Target, a DUF3037 domain-containing protein (the chain shown may be one domain of it): MSDKFLYEYAVLRIVPRVEREEFINAGVVLYCPSRGFLSCCIELDPQRLRALCAETDPAEVQAYLDAFRQICVGNRQCGSPIAALPAASRFRWLTATRSTVLQTSRVHPGFCTDPGETLRMLFEQQVK
Starting binder, a 91-residue minibinder: NLTDKLAREVFARLRKPLKKTRKLAKKLKREQSEGVFEEIMAHEEKILKEAEKEFAKVAKKNGLSPKEYKKEGKRVKAMVQMKFWMMIEFA

The two are predicted to dock like this:
Amino acid sequence: MSDKFLYEYAVLRIVPRVEREEFINAGVVLYCPSRGFLSCCIELDPQRLRALCAETDPAEVQAYLDAFRQICVGNRQCGSPIAALPAASRFRWLTATRSTVLQTSRVHPGFCTDPGETLRMLFEQQVK
Amino acid sequence: NLTDKLAREVFARLRKPLKKTRKLAKKLKREQSEGVFEEIMAHEEKILKEAEKEFAKVAKKNGLSPKEYKKEGKRVKAMVQMKFWMMIEFA
């Protein structure tokens, strides 16, 4: 009846003090290559960020998240040369292991019938 | 503050690999080649290893305690990686 498609996802993390490894979740990115799908859902909760680290500038963090979104959707007009690459390369860049303020979780595989619905469900479960 | 001072000293020791980063970023922008992308991914790994080595020298020069070494090392590595990332993304 319905086919299932392999996808990979990661959770976006804001790590204000990288040496402490404390974080809040701020989004989900999902890649489903057989369906030509690469998209993210992002929401920064300013109260949770302030509770974790009051010294962190939410506007600076939001700017990092905005850049992430532009690369994810492949917006060639955003100024990043990464945004012009194929989705597989963009996903690999976005989810590479890093020690920066904006990080992702490790990549998790799964199977879905609708990658857009799966992204929304994961976002509700992991971020909201 | 201490983190900024240490980072500035490490960046000064990374001048050559950061110039290569800038060149690779311009090349990727011009060519949009997956081969250049692979070079960039490999260079990120290389520059972070080099940053760890240079931080060890900077830490010794500045007399960091073992506790300061662990804390400041993570902070400085994060700053180097953010610099690399910004140079690629905003080339």

The binder is a small bundle of three helices, and all three take part in the interface. The target offers a mixed surface. Its greasy parts include Val18, Tyr64, Ala67, Ile71, Pro81, Ile82, Leu85, Pro86 and Trp93. Its charged parts are Glu19 and Glu21 on one side and Arg76, Arg92 and Arg98 on the other.

In the starting complex, the binder's Leu28 on helix 1 sits against the target's Pro81 and Leu85, and Gln32, in the loop that follows, rests on Ala84. From helix 2, Phe37 reaches Ile82, Leu85, Ser89 and Trp93, Met41 covers Arg92 and Trp93, and Glu38 and Glu44 form salt bridges with Arg92 and Arg98. From helix 3, Lys74 and Arg75 pair with Glu21 and Glu19, while Met82, Phe84, Trp85, Ile88 and Glu89 line the middle of the site.

The structures are modelled, and the verdicts below rest on computed interface scores, not on measured affinities. Each candidate is compared with the current lead, the best design so far, and replaces it only if it ranks higher. At each one, try to guess the result before reading on.

## Candidate 1: Glu38→Asp

The mutation shortens an acidic side chain on the binder's helix 2. In the starting design, Glu38 forms a salt bridge with the target's Arg92.

By the score, the candidate is neither superior nor inferior, so the starting design remains the current lead. Asp38 keeps the salt bridge with Arg92, and two binder phenylalanines gain contacts, Phe37 with Arg92 and Phe90 with Ala67. The likely reason for the tie is that the negative charge facing Arg92 is preserved.

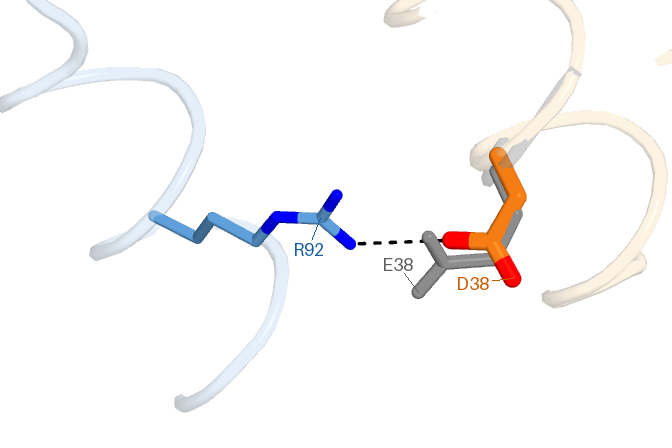
Glu38→Asp beside the target's Arg92, with the old side chain in gray, the new one in orange and the target residue in blue. Throughout, dashed lines are the polar contacts of just the one model drawn; some don't hold up in repeat predictions, and the text doesn't count them.

## Candidate 2: Lys23→Arg

Lys23 lies on the binder's helix 1 and has no lasting contact with the target. The mutation exchanges one positively charged side chain for another.

The predicted binding is essentially unchanged, and the current lead stays in place. Arg23 makes no lasting contact either. With the charge kept and the target out of reach, there is little here for the interface to register.

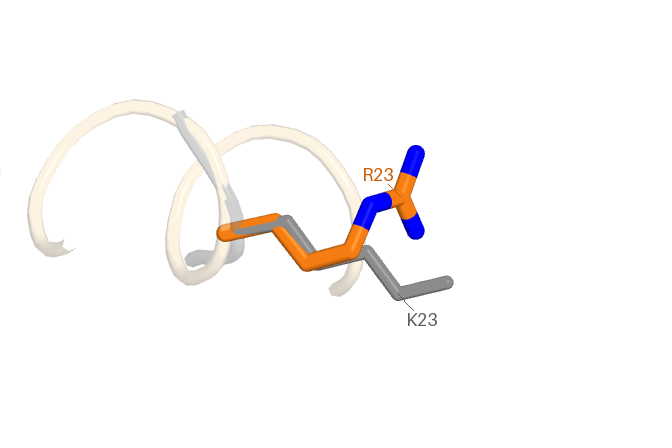
Lys23→Arg on helix 1, where no target residue is close enough to be drawn.

## Candidate 3: Lys26→Leu

Lys26 is also on helix 1 and also lacks a lasting contact with the target. This time a charged side chain becomes a greasy one.

The candidate is predicted to bind more weakly, and the current lead is kept. Leu26 finds nothing on the target, and elsewhere the binder's Ala91 loses its contact with the target's Pro81. These contacts do not clearly explain the drop.

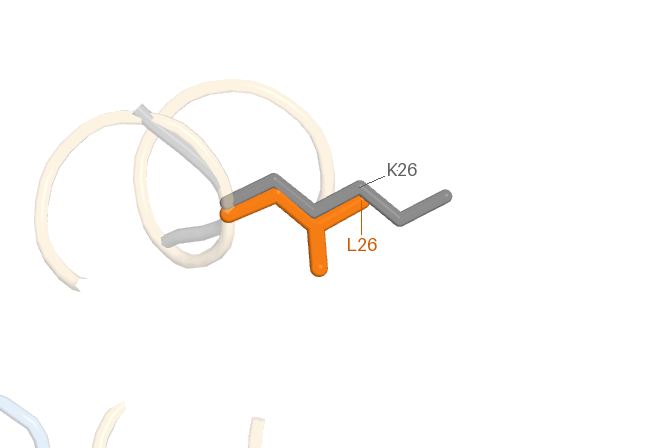
Lys26→Leu on helix 1, with no target residue close enough to be drawn.

## Candidate 4: Glu34→Lys

Glu34 opens the binder's helix 2 and rests against the target's Pro86. The mutation reverses its charge.

By the score this candidate is inferior, and the current lead does not change. Lys34 has no lasting contact with the target, although the binder's Phe37 now also touches Arg92. One inference is that a positive charge is unwelcome at this edge of a site that contains several arginines.

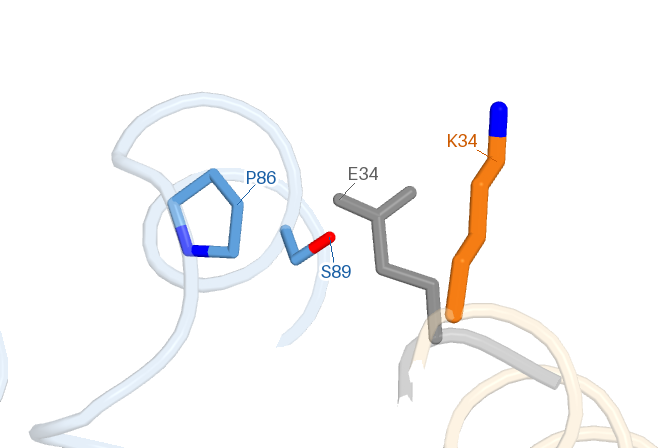
Glu34→Lys near the target's Pro86 and Ser89.

## Candidate 5: Leu28→Tyr

On helix 1, the binder's Leu28 nestles against the target's Pro81 and Leu85. The mutation puts a larger, aromatic side chain with a polar hydroxyl in its place.

The candidate is predicted to bind far more weakly, so the current lead holds. The model no longer places the binder reliably on the target, so no new contacts can be read from it. Tyrosine's extra bulk may be more than this spot can take.

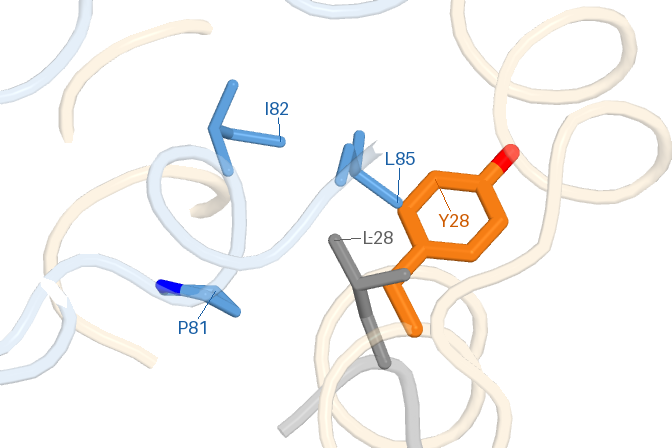
Leu28→Tyr near the target's Pro81, Ile82 and Leu85.

## Candidate 6: Ala91→Arg

Ala91 is the binder's last residue, in a loop, and it touches the target's Pro81. The mutation replaces a very small side chain with a long, charged one.

The score barely separates this candidate from the current lead, which is retained. Arg91 has no lasting contact with the target. Around it, the binder's Glu34 trades its contact with Pro86 for a hydrogen bond to Ser89, Phe37 reaches Arg92, and the backbone of Ile88 hydrogen-bonds to Ser80, while Lys74 loses its salt bridge with Glu21. These gains and losses may roughly cancel. The contact between Ala91 and Pro81 also disappeared in candidate 3, so its loss alone probably does not account for that weaker result.

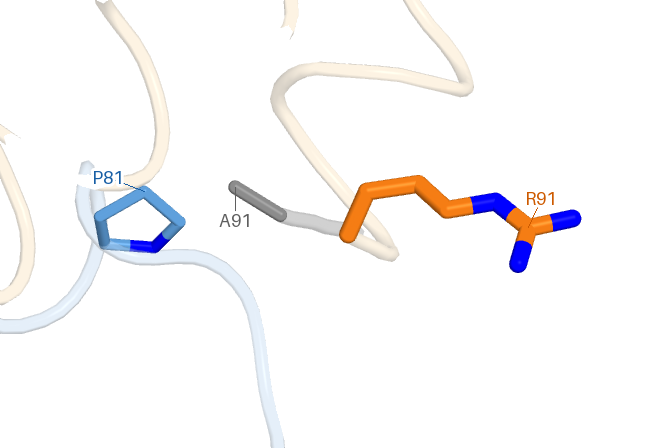
Ala91→Arg at the end of the binder, near the target's Pro81.

## Candidate 7: Gln32→Phe

Gln32 sits in the loop between the binder's helices 1 and 2, against the target's Ala84. The mutation turns a polar side chain into a large aromatic one.

By the score the candidate is greatly inferior, and the current lead survives. The predicted complex is too uncertain for Phe32 to be given any contacts. A plausible reading is that the loop has no good place for a bulky, greasy ring.

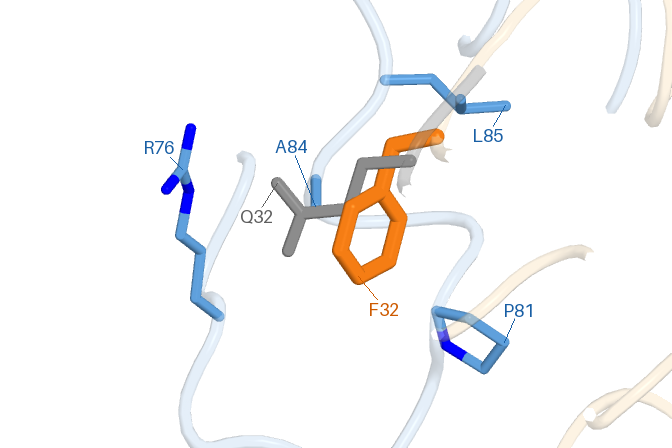
Gln32→Phe near the target's Arg76, Pro81, Ala84 and Leu85.

## Candidate 8: Leu28→Val

This candidate returns to the binder's Leu28, which touches the target's Pro81 and Leu85. Valine is greasy too, but smaller.

A much weaker interface is predicted, and the current lead is unchanged. Val28 keeps Pro81 but loses Leu85. Nearby, the binder's Glu34 lets go of Pro86, and Phe37 gives up Ile82 and Ser89 while gaining Arg92. Two hydrogen bonds appear, from the side chain of Lys29 to the backbone of Gly79 and between the backbones of Glu89 and Ser80, but they do not rescue the score. Valine probably fills the space less well, so size seems to matter here in both directions.

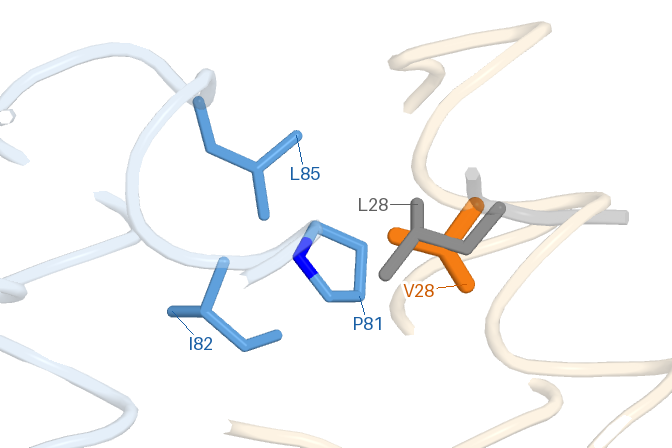
Leu28→Val near the target's Pro81, Ile82 and Leu85.

## Candidate 9: Glu34→Leu, Met41→Asp and Gln81→His

Three mutations arrive together. In the current lead, the binder's Glu34 rests on the target's Pro86, and Met41 covers Arg92 and Trp93. Gln81, on helix 3, touches Arg98 and Thr100, and its side chain hydrogen-bonds to the backbone of Ser99.

The combination is predicted to bind far more weakly, and the current lead stands. The model does not settle on a dependable placement, so none of the three new residues has contacts to interpret. Replacing the greasy Met41 with a charged residue could well be costly, but nothing here separates its effect from the other two.

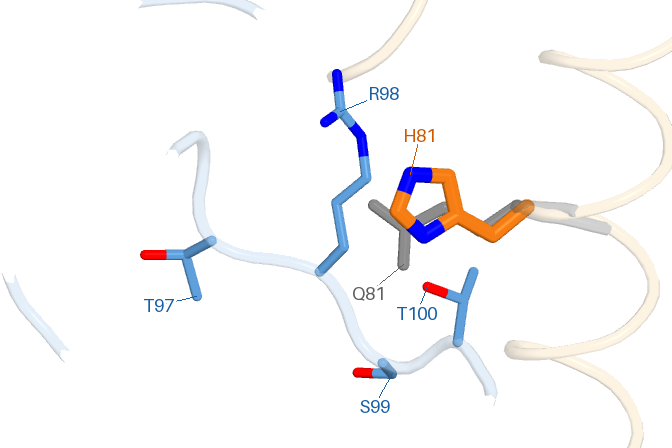
Gln81→His from this candidate, laid onto the earlier design's pose, near the target's Thr97, Arg98, Ser99 and Thr100.

## Candidate 10: Glu38→Arg

The binder's Glu38, which forms a salt bridge with the target's Arg92, is mutated again. Here the negative charge becomes a positive one.

The result is far inferior by the score, and the current lead remains. Arg38 now lies close to Arg92, and the binder's Glu34 loses Pro86. Repulsion between two positive charges is the likely reason. It also fits candidate 1, where aspartate kept the negative charge and the score held.

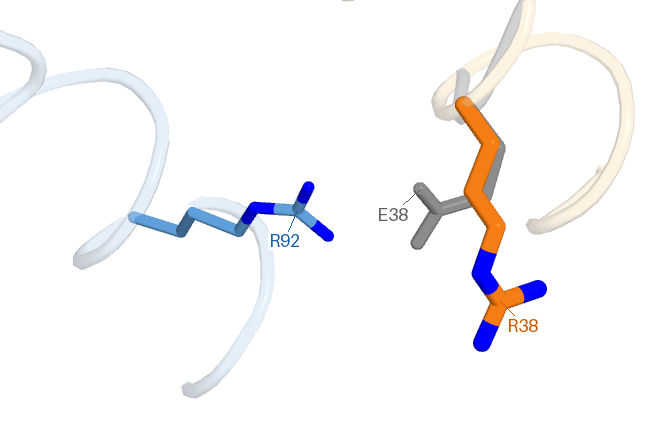
Glu38→Arg beside the target's Arg92.

## Candidate 11: Ala51→Phe, Lys71→Ile and Ile88→Val

Ala51, on the binder's helix 2, does not contact the target. Lys71, on helix 3, only grazes the target's Glu19. Ile88, also on helix 3, sits against Ile82 and Trp93.

This candidate is predicted to bind more tightly than the current lead and takes its place, so all three mutations are carried forward. Ile71 now rests firmly on Glu19, Val88 keeps both of its predecessor's partners, and Phe51 stays clear of the target. Elsewhere, the binder's Trp85 gains Ala67, while Gln81 loses Thr100. The smaller valine evidently still reaches its neighbors, but the gain belongs to the set, because no variant tests these mutations singly.

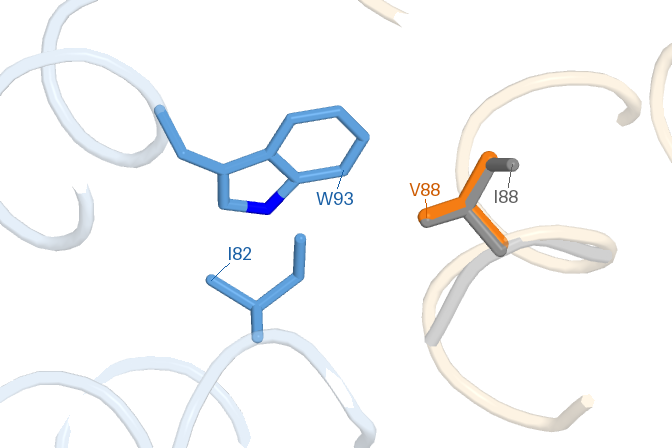
Ile88→Val from this candidate, near the target's Ile82 and Trp93.

## Candidate 12: Glu34→Tyr, Ile71→Asn and Ala78→Lys

In the current lead, the binder's Glu34 touches the target's Pro86, the newly acquired Ile71 rests on Glu19, and Ala78, on helix 3, sits against Val18.

The combination is far inferior by the score and is not adopted. The modelled placement is unreliable, so no contacts can be assigned to the new residues. Setting a charged lysine where a small alanine meets greasy Val18 is a possible cause, but the three effects cannot be told apart.

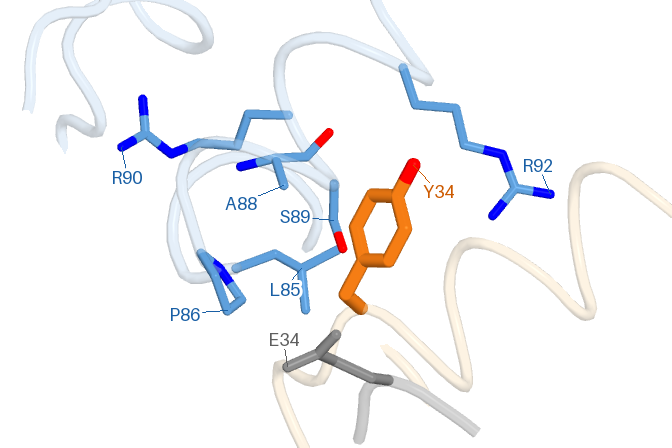
Glu34→Tyr from this candidate, laid onto the earlier design's pose, near the target's Leu85, Pro86, Ala88, Ser89, Arg90 and Arg92.

## Candidate 13: Arg75→Lys

Arg75, on the binder's helix 3, rests on the target's Glu19 and forms a salt bridge with it. Lysine carries the same charge.

The two designs are predicted to bind about equally well, and the current lead is kept. Lys75 still lies against Glu19, though the salt bridge is no longer seen. Keeping a positive charge near this acidic residue may be enough to hold the score.

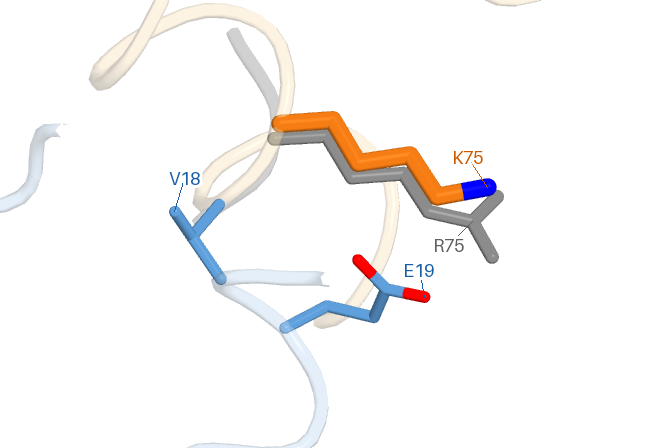
Arg75→Lys near the target's Val18 and Glu19.

## Candidate 14: Glu34→Asn, Gln81→Tyr and Ala91→Glu

The binder's Glu34 touches the target's Pro86. Gln81 rests on Arg98 and hydrogen-bonds to Ser99, both to its backbone and to its side chain. Ala91 has no lasting contact in the current lead.

The candidate is predicted to bind more weakly, so the current lead stays. Asn34 only brushes Ser89, and Glu91 finds no partner. Tyr81 covers Arg98, Ser99 and Thr100, but the hydrogen bonds to Ser99 are gone. The binder's Glu44 gains a contact with Arg98 and Phe90 one with Ala67, while Trp85 loses Ala67. Trading hydrogen bonds for aromatic surface may not pay at position 81, but the three changes cannot be separated.

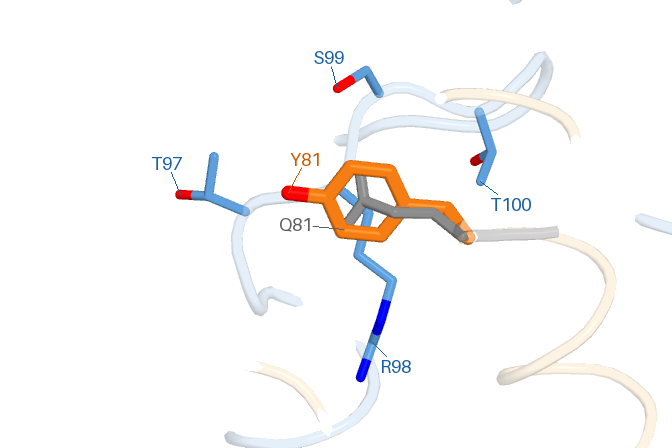
Gln81→Tyr from this candidate, near the target's Thr97, Arg98, Ser99 and Thr100.

## Candidate 15: Ser33→Ile, Arg75→His and Ala91→Met

Ser33, in the binder's first loop, lightly meets the target's Leu85. Arg75 rests on Glu19 and forms a salt bridge with it, and Ala91 has no lasting contact.

By the score this candidate falls far below the current lead, which is retained. Ile33 makes no lasting contact, His75 touches Glu19 and hydrogen-bonds to it, and Met91 skims Gly79 and Pro81. The binder's Ala78 and Gln81 both gain Ser99, while Trp85 loses Ala67. The contacts do not explain so large a drop, and no single mutation can be blamed.

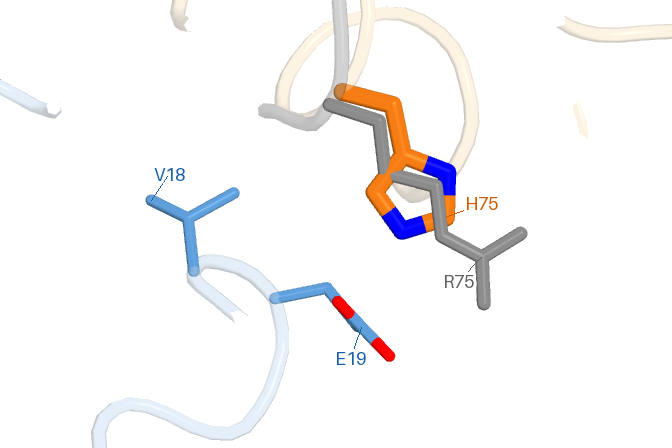
Arg75→His from this candidate, near the target's Val18 and Glu19.

## Candidate 16: Trp85→Ile

Trp85 lies on the binder's helix 3, in the middle of the site, against the target's Tyr64, Ala67 and Trp93. The mutation swaps a large aromatic side chain for a smaller, greasy one.

The candidate is superior by the score and becomes the current lead, so Ile85 is carried forward. It touches Trp93 and Arg98 but gives up Tyr64 and Ala67. Around it, the binder's Glu44 gains a contact with Arg98 and Gln81 one with Thr100. A smaller side chain may let its neighbors settle better, though the contacts alone do not prove it.

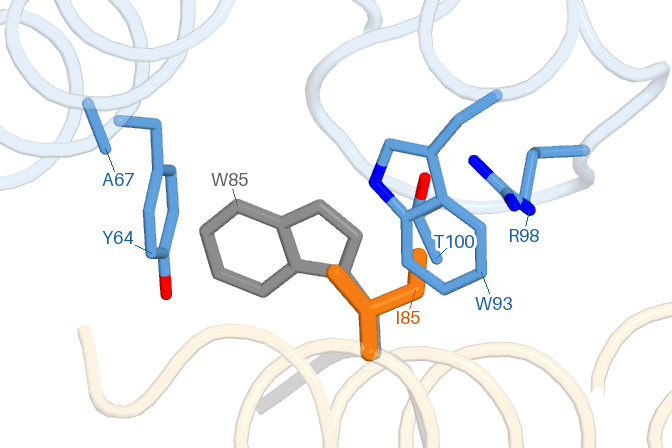
Trp85→Ile near the target's Tyr64, Ala67, Trp93, Arg98 and Thr100.

## The final design

The overall best is candidate 16, which carries Ala51→Phe, Lys71→Ile, Trp85→Ile and Ile88→Val. It is predicted to bind far more tightly than the starting design.

Final binder: NLTDKLAREVFARLRKPLKKTRKLAKKLKREQSEGVFEEIMAHEEKILKEFEKEFAKVAKKNGLSPKEYKIEGKRVKAMVQMKFIMMVEFA

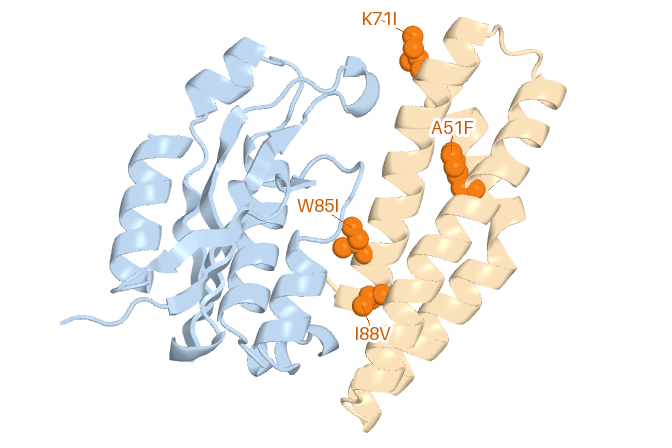
The whole final complex, with the target in pale blue, the binder in pale orange and the side chains that differ from the start as orange spheres.

## What this target wants from a binder

The predictions favor a greasy core with matched charges around it. At position 28, they favor leucine against the target's Pro81 and Leu85, since both the larger tyrosine and the smaller valine score far worse. At position 85, isoleucine beats tryptophan, so more aromatic bulk is not always better. Valine at 88, isoleucine at 71 and phenylalanine at 51 are favored as a set, with their separate shares unknown. Phe37, Met82 and Phe84 also line this core but are never varied.

Charge matters most clearly at position 38, where an acid suits Arg92 and arginine is strongly disfavored. Glutamate is the safest choice at 34: lysine is worse on its own, while leucine, tyrosine and asparagine appear only in losing combinations. At 75, arginine and lysine do equally well near Glu19, while histidine is tested only alongside other changes.

Gln32 is best not replaced by a large aromatic residue. Keeping Met41, Ala78 and Gln81 is prudent, though the evidence comes from combinations. Away from the contacts, position 23 tolerates arginine and position 91 accepted arginine in the starting design, but Lys26→Leu shows that a residue without a visible partner can still matter to the prediction.